How does an antibody grip a surface where greasy side chains lie right beside charges and exposed backbone? It has to cover the former without stranding the latter. That was the problem posed by this site on a glutaredoxin from Spirochaetales. Structures and outcomes here were all computed, and none was measured at the bench.

The target sequence: MSVTLILNGGIKSCCSVTPTEVVKNSVRSWLPEEVELKVIDITNEPYELSGLAATAEKYFKEKVYPLVYVKDQLAMIGGVPNKKELLGMVKGEIEFGITEKDIVEAAKSLGYAE

The starting antibody Fv: VH: QVQLQQPGTDLVKPGASVKLSCKASGYYFTITFLHWVKQRPGQGLEWIGNILLALELSNQNEKFKNKATLTVDKSSSTAYMHLSSLTSEDSAVYYCAILRLGVTYWGQGTTLTVSS VL: DIVMTQSQKFMSTSVGDRVSVTCKASQNIEDRFAWYQQKPGQSPKALIYSASNRASGVPDRFTGSGSGTDFTLTISDVQSEDLTEYFCEQGSSRHLTFGGGTKLEIK

A model of the two together, with the target as the first chain:
């Protein structure tokens, strides 16, 4: 059971940046100790997106961060779920998933793809 | 399971601005557009625009480009539509809506009255 | 852009009748088409999606047919609660386009 966060220098909002270590500590406190948490900040270490995440980055660039994986499956782009949502995904109580069709249709809608 | 919550009414004066809200819940897929739709009394439905909730990227009907501005507060899962320079023509019910798997799910609508 | 046309604004019918509401798209929209019911003071309720699929909880007296540009909602055995307004919709994640509506009235 694992959760992976991929950040681009923390979580950014209109007026502030929540540092990566603060995000890591908060999410660690939400998750049971048996859940492995991996946090990658691409400003601190090399990391290349693959699969659906790479497809999303192709169209939406830096807006895809943060990316969240649950059980090695891409669960969210552009944000970190709240405590209730993330726990629900981990416990299998909340269904999640992103498809290539979802990404491509959104890109077409926004004029990033034909 | 998608749920959209809107305030029921708002009363404003001509020339003012208003910010209508739509709180979304039950969305487990981050690639979700939230649409805004206008319905004047006794009239049909008119699409205003949409916003991709997670990425804050939007499209807008050209007719409304100078009237409506769409934003989202991701921390509260709340979409906003700012309407400016209000006139009586802006009196309408405003819906937020999500199209998912061919089906449009509607909020309850906010009735906006622009009264002189 | 795509224009959705419901040529009849009003239609008269009686309880127990069979009635058909039509909608025409200005260009081929394949099956990106839906029918909605709207009662006074309420938000629209989905009836038919993807041109012919009945939405959850919708009685089987409602059927959708057509493809491409010409679409029909058929109500068999009309009930009193069906005497309300119906909208067609073309929908994609890019935008939504609506017909002008058709109100079913008691004959």
């Amino acid at each position: 059971m694992s959760v992976t966060l991929i950040l681009n220098g923390g979580i950014k909002s209109c007026c502030s940046v929540t540092p990566t270590e603060v995000v890591k500590n908060s999410v660690r406190s939400w998750l049971p100790e048996e859940v492995e948490l991996k946090v990658i900040d691409i400003t601190n270490e090399p990391y290349e997106l693959s699969g659906l995440a790479a497809t999303a980055e192709k169209y939406f660039k830096e807006k895809v961060y943060p990316l969240v994986y649950v059980k090695d499956q891409l669960a969210m782009i552009g944000g970190v779920p709240n405590k209730k949502e993330l726990l629900g995904m981990v416990k299998g109580e909340i269904e999640f998933g992103i498809t290539e069709k979802d990404i491509v249709e959104a890109a077409k809608s926004l004029g990033y793809a034909e | 399971q998608v749920q959209l919550q809107q305030p029921g009414t708002d009363l404003v004066k001509p020339g003012a601005s208003v910010k209508l809200s739509c709180k979304a819940s039950g969305y487990y897929f981050t690639i979700t557009f939230l649409h805004w739709v206008k319905q004047r009394p006794g009239q049909g439905l008119e699409w205003i625009g949409n916003i991709l909730l997670a990425l804050e990227l939007s499209n807008q009907n050209e007719k409304f480009k100078n009237k409506a501005t769409l934003t989202v507060d991701k921390s509260s899962s709340t979409a906003y539509m700012h309407l400016s320079s209000l006139t009586s023509e802006d009196s309408a019910v405003y819906y937020c809506a999500i199209l998912r798997l061919g089906v449009t799910y509607w909020g309850q609508g906010t009735t906006l009255t622009v009264s002189s | 852009d795509i224009v959705m046309t419901q040529s009849q604004k009003f239609m008269s019918t009686s309880v127990g009748d069979r009635v058909s509401v039509t909608c025409k798209a200005s260009q081929n929209i394949e099956d990106r088409f839906a029918w909605y019911q709207q009662k006074p003071g309420q938000s629209p309720k989905a009836l038919i999606y993807s041109a012919s699929n009945r939405a959850s909880g919708v009685p089987d007296r409602f059927t959708g047919s057509g493809s491409g540009t010409d679409f029909t909602l058929t109500i068999s055995d009309v009930q009193s609660e069906d005497l309300t307004e119906y909208f067609c919709e073309q929908g994609s994640s890019r935008h939504l386009t609506f017909g002008g509506g058709t109100k079913l009235e008691i004959k």

Numbering runs sequentially along each chain. Binder residues are marked VH or VL, and unmarked ones belong to the target.

In the starting model, VH L52, L55 and L57 of CDR-H2 lay across a patch formed by F60, I77 and L110. In CDR-H1, VH I31 rested on I77 and D102, and VH F33 on A106, S109 and L110. VH N59 and VL R94 hydrogen-bonded to S109. Each mutant was made from the incumbent, the best design so far, and compared with it.

With VH L52V + VL R94H, the complex was likely looser than the incumbent's. The shorter valine only grazed L110, where leucine had packed, and VH L57 lost F60. In CDR-L3, histidine still packed on and hydrogen-bonded to S109. Thinner hydrophobic cover may have been the cost, though neither change was tested alone.

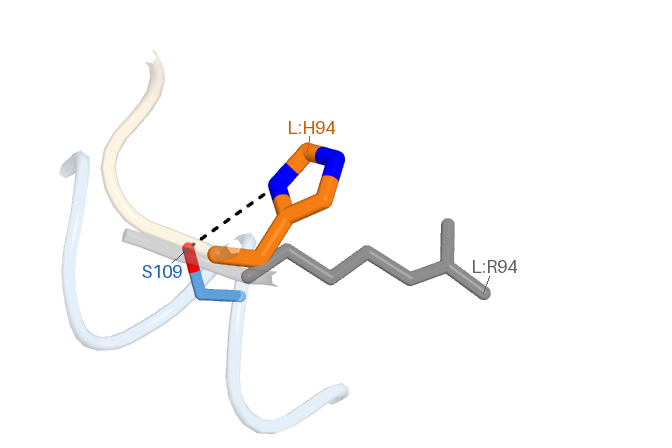
VL R94H beside S109, with the old side chain gray, the new one orange and target residues blue, as in all the close-ups. Here and below, any dashes link polar atoms that lie close in one sampled model; the discussion ignores those that don't recur across predictions.

VH L55F made no difference to predicted complex formation. The ring kept F60 and I77 and added K63 and G78, but VH L57 came off F60, so gain and loss may have cancelled. Leucine stayed.

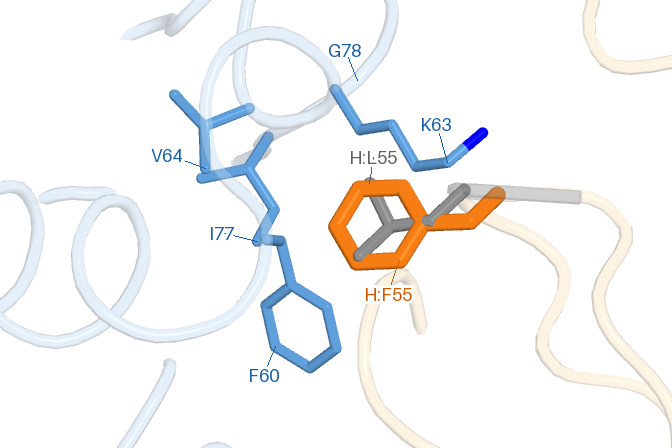
VH L55F with F60, K63, V64, I77 and G78.

The predicted effect of VH T30Y + N59W was strongly unfavorable. Threonine had only brushed A75, M76, I77 and I98, while asparagine had hydrogen-bonded to S109. The mutant could not be placed reliably, so crowding by either large ring remained a guess.

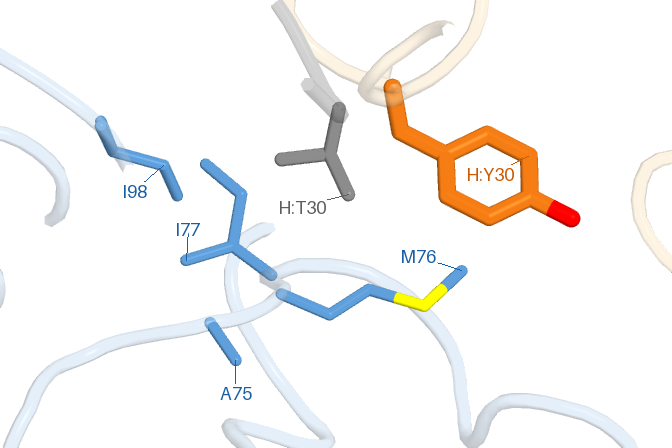
VH T30Y laid onto the earlier design's pose, with A75, M76, I77 and I98.

The binder bearing VH I31R + L57V likely formed a far looser complex, and its position on the target was uncertain. Isoleucine had packed on I77 and D102, and leucine on F60, K63, L110 and Y112. Putting a charge against I77 or shortening the leucine could each have hurt.

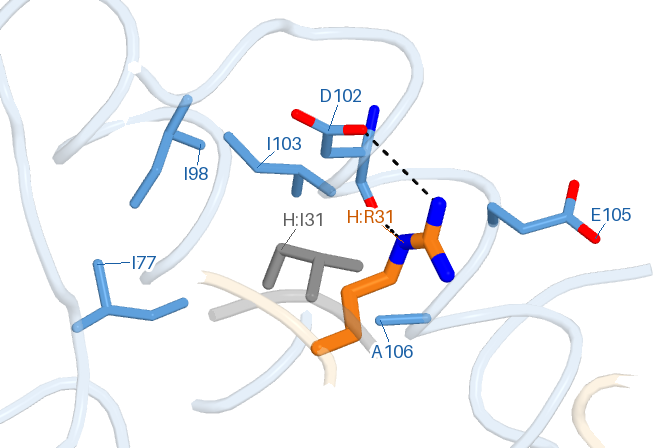
VH I31R among I77, I98, D102, I103, E105 and A106.

VH N59K brought neither gain nor loss in the modelled complex. Lysine gave up the hydrogen bonds to S109 and only skimmed S109 and L110, which suggested that those bonds were dispensable. The incumbent kept its asparagine.

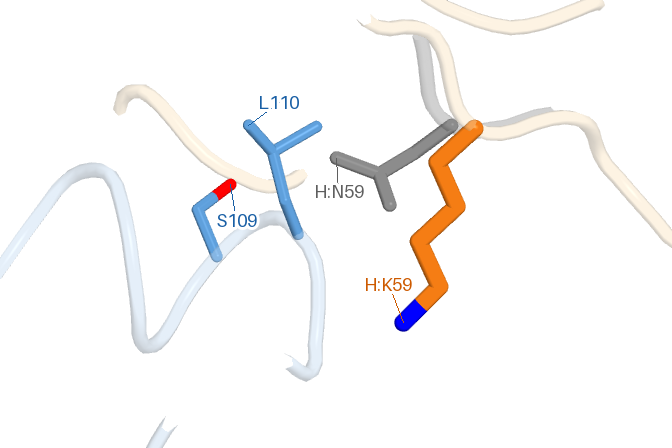
VH N59K near S109 and L110.

For VH L55I + L57I, the predicted effect on binding was unfavorable. VH I55 traded I77 for K63, and VH I57 let go of F60 and K63. VH L52 picked up A106, while VH N59 lost a hydrogen bond to S109. Branching nearer the backbone perhaps fitted this patch less well.

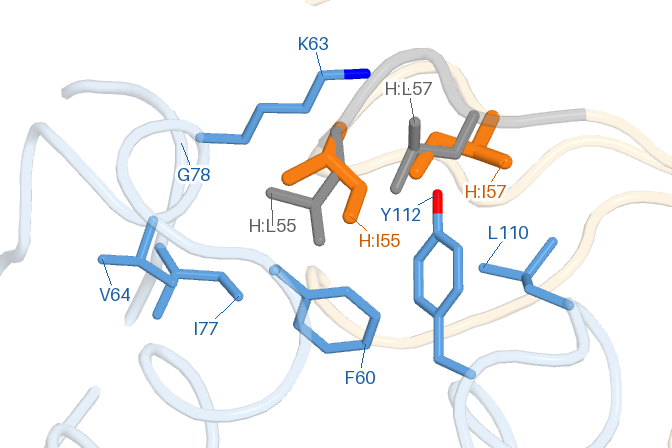
VH L55I + L57I with F60, K63, I77, L110 and Y112.

With VH L57F, the complex was likely looser. Phenylalanine touched the same F60, K63, L110 and Y112 as leucine, so the contacts offered no explanation. Being hydrophobic was apparently not enough here.

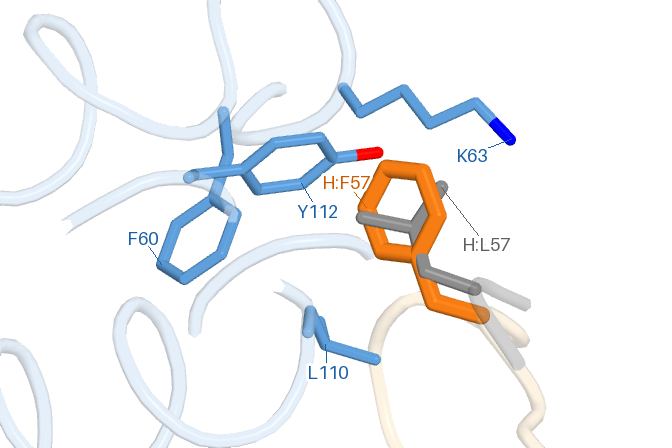
VH L57F with F60, K63, L110 and Y112.

VH L52G + L55I meant a predicted loss in complex formation. Glycine abandoned L110, although isoleucine held F60 and I77. The binder shifted, gaining a salt bridge from VH R100 to D102 but losing the VH K74 hydrogen bond to G78 and the VH F33 contact with S109. The new contacts seemingly could not make up for what went missing.

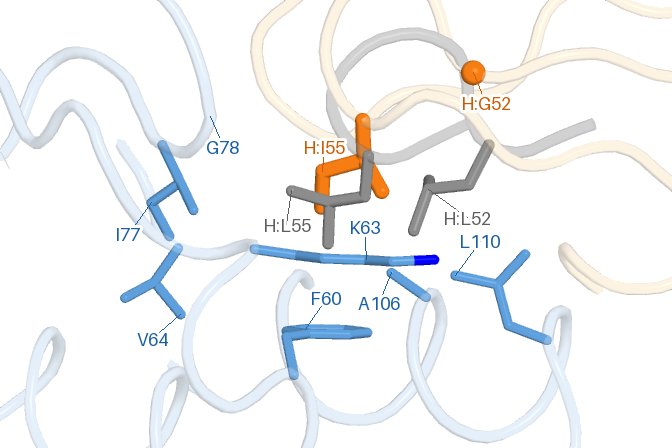
VH L52G + L55I with F60, I77, A106 and L110.

The computed effect of VH N59L was unfavorable. Like lysine, leucine lost the S109 hydrogen bonds and scarcely reached L110. Since lysine had been tolerated, the likelier trouble was a wholly nonpolar side chain beside a polar spot.

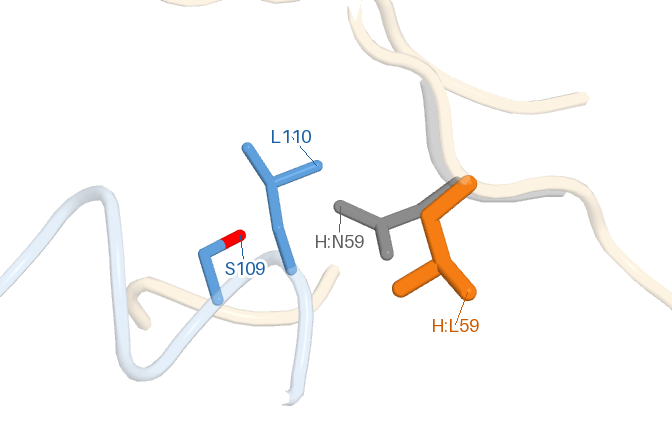
VH N59L near S109 and L110.

The binder bearing VH A54Q likely formed a tighter complex. This CDR-H2 alanine had hardly reached I77 and G78, whereas glutamine packed on M76. Its length plausibly extended the interface while its amide stayed compatible with water. This mutant became the incumbent.

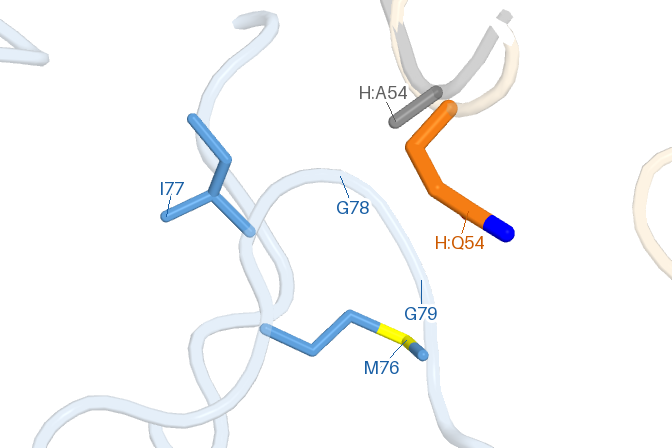
VH A54Q with M76, I77, G78 and G79.

VH L99P + VL G91E gave a predicted gain. Neither position, in CDR-H3 and CDR-L3 respectively, made lasting contact with the target before or after. VH L52 and N59 did gain packing on L110 relative to the incumbent, hinting at an indirect effect through loop shape. Both changes were kept.

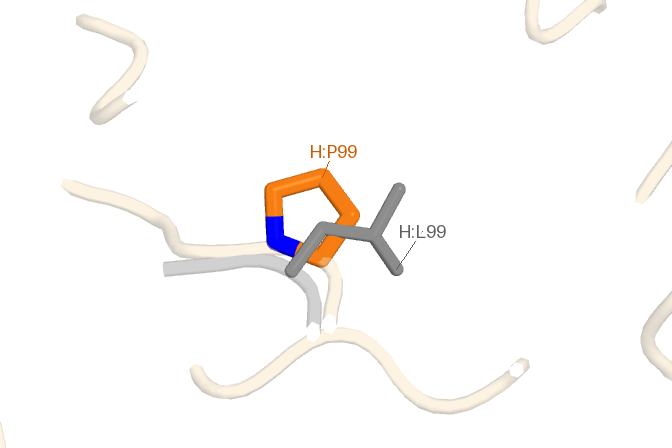
VH L99P, with no target residue close enough to be drawn.

For VH F33M + L55F, the expected effect on binding was unfavorable. Methionine kept A106 and L110 but lost S109, and phenylalanine added K63. The binder moved, bringing VH Y27 onto E95, F96 and G97 and pulling VH F29 off E85, M89 and I94. VH L55F alone had been neutral in an earlier background, which cast suspicion on methionine or the combination.

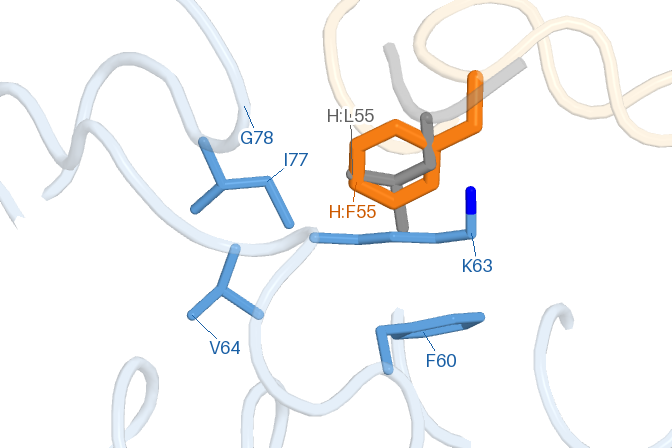
VH L55F with F60, K63, V64, I77 and G78.

With VH N50L + L57I, the complex was likely looser. Leucine, in CDR-H2, merely grazed S109 and L110, and isoleucine kept its predecessor's partners. Hydrogen bonds disappeared elsewhere, from VH F29 to G97 and from VH N59 and VL S93 to S109. Either change might have unsettled these polar contacts.

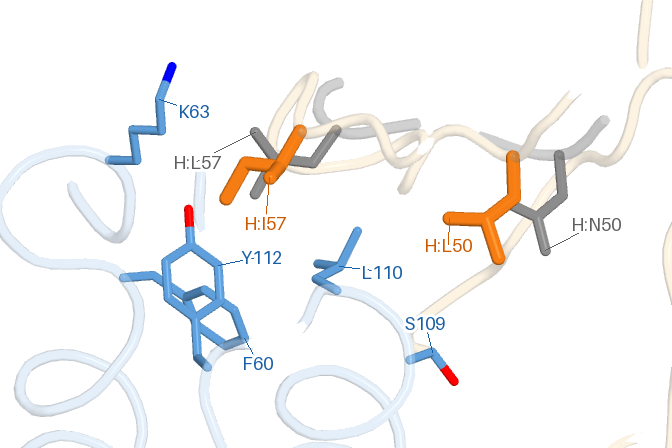
VH N50L + L57I with F60, K63, S109, L110 and Y112.

VH F29Y + F33I produced a gain in predicted complex formation. Tyrosine kept M76 and E85 and hydrogen-bonded to E85, while giving up M89, I94, F96 and the backbone bond to G97. The smaller isoleucine retained A106, S109 and L110. VH N50 took over hydrogen bonding to S109 from VH N59 and VL S93, VH L52 reached F60, and VH L57 left L110. Credit could not be divided, and both changes went forward.

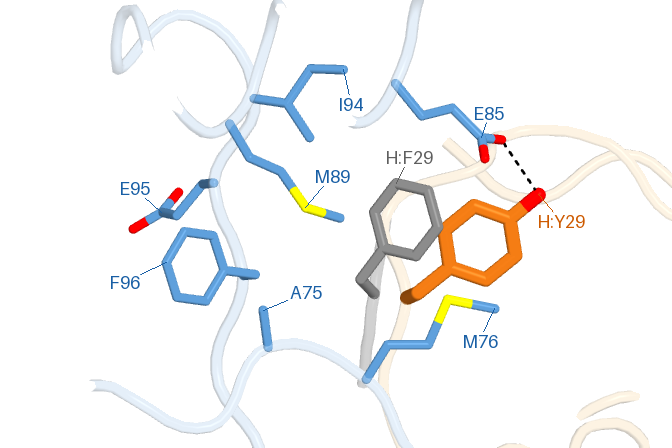
VH F29Y with M76, E85, M89, I94 and F96.

The predicted effect of VH Y29P was neutral. Proline lost M76 and E85, hydrogen bond included, and packed on M89 instead. That bond was therefore probably not essential, unless proline's rigidity compensated. Tyrosine remained.

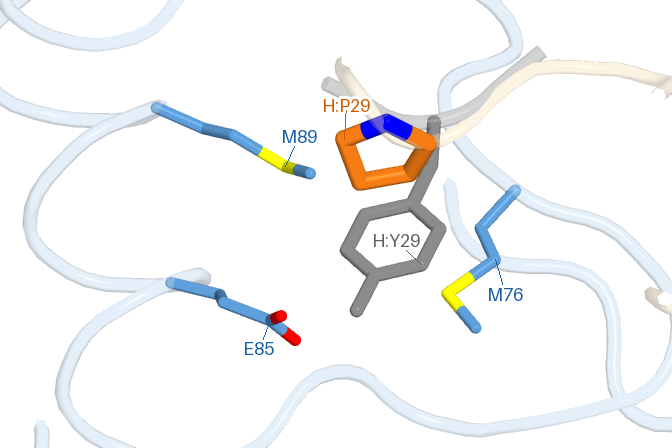
VH Y29P with M76, E85 and M89.

The binder bearing VH Y28K + N50T likely formed a tighter complex, and it replaced the incumbent. Tyrosine had leaned on E95, whereas lysine made a salt bridge with E85, and VH Y29 recovered F96 and the backbone bond to G97. Threonine surrendered the S109 hydrogen bonds, and VH I33 lost L110. Charge pairing was an attractive explanation, but the lysine was never tested alone.

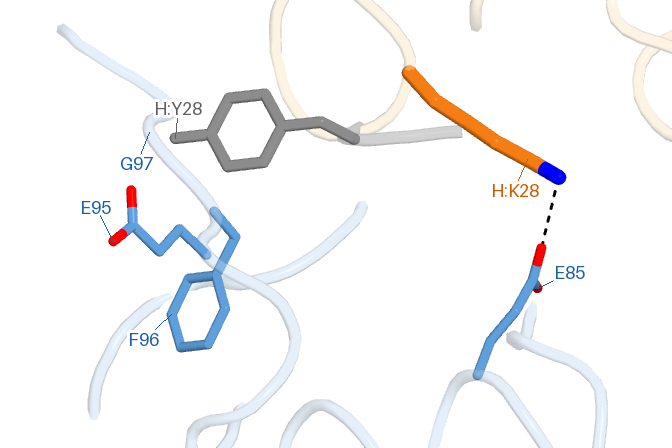
VH Y28K with E85, E95, F96 and G97.

That mutant was the best overall, with a confidently modelled interface and predicted binding far better than at the start. It carried VH Y28K + F29Y + F33I + N50T + A54Q + L99P, together with VL G91E.

Its sequence: VH: QVQLQQPGTDLVKPGASVKLSCKASGYKYTITILHWVKQRPGQGLEWIGTILLQLELSNQNEKFKNKATLTVDKSSSTAYMHLSSLTSEDSAVYYCAIPRLGVTYWGQGTTLTVSS VL: DIVMTQSQKFMSTSVGDRVSVTCKASQNIEDRFAWYQQKPGQSPKALIYSASNRASGVPDRFTGSGSGTDFTLTISDVQSEDLTEYFCEQESSRHLTFGGGTKLEIK

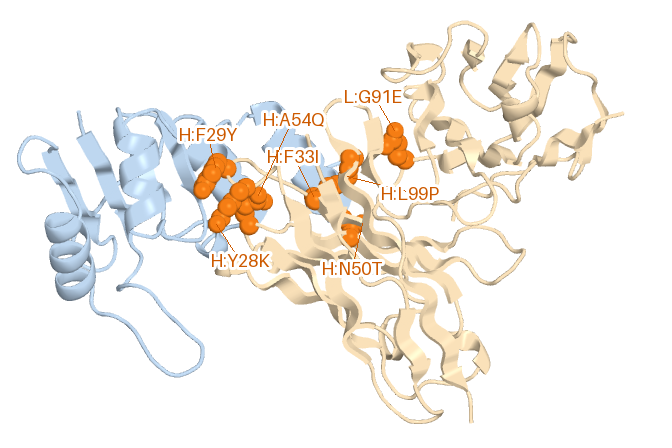
The whole final complex, with the target pale blue, the binder pale orange and side chains that differ from the start as orange spheres.

So what did this target want? The predictions favored a closely fitted aliphatic center: leucines at VH 52, 55 and 57 sharing F60, I77 and L110, with VH I31 against I77, I98 and I103 and VH I33 on A106. VH 55 tolerated a ring, but every mutant that replaced VH L52 or L57 fared worse.

Around that center, they favored polar and charged partners: VH K28 and Y29 at E85, VH R100 at D102, VH K74 at the G78 backbone, glutamine at VH 54, and a polar side chain at VH 59 beside S109. VH Y29 also covered M89, I94 and F96, though proline had served about as well. VL R32 remained close to the like-charged K108, an untested liability.

The predictions argued against a ring at VH 57 and leucine at VH 59. Less certainly, because the changes came in pairs, they also discouraged shortening the central leucines, putting a charge at VH 31, or placing bulky aromatics at VH 30 and 59.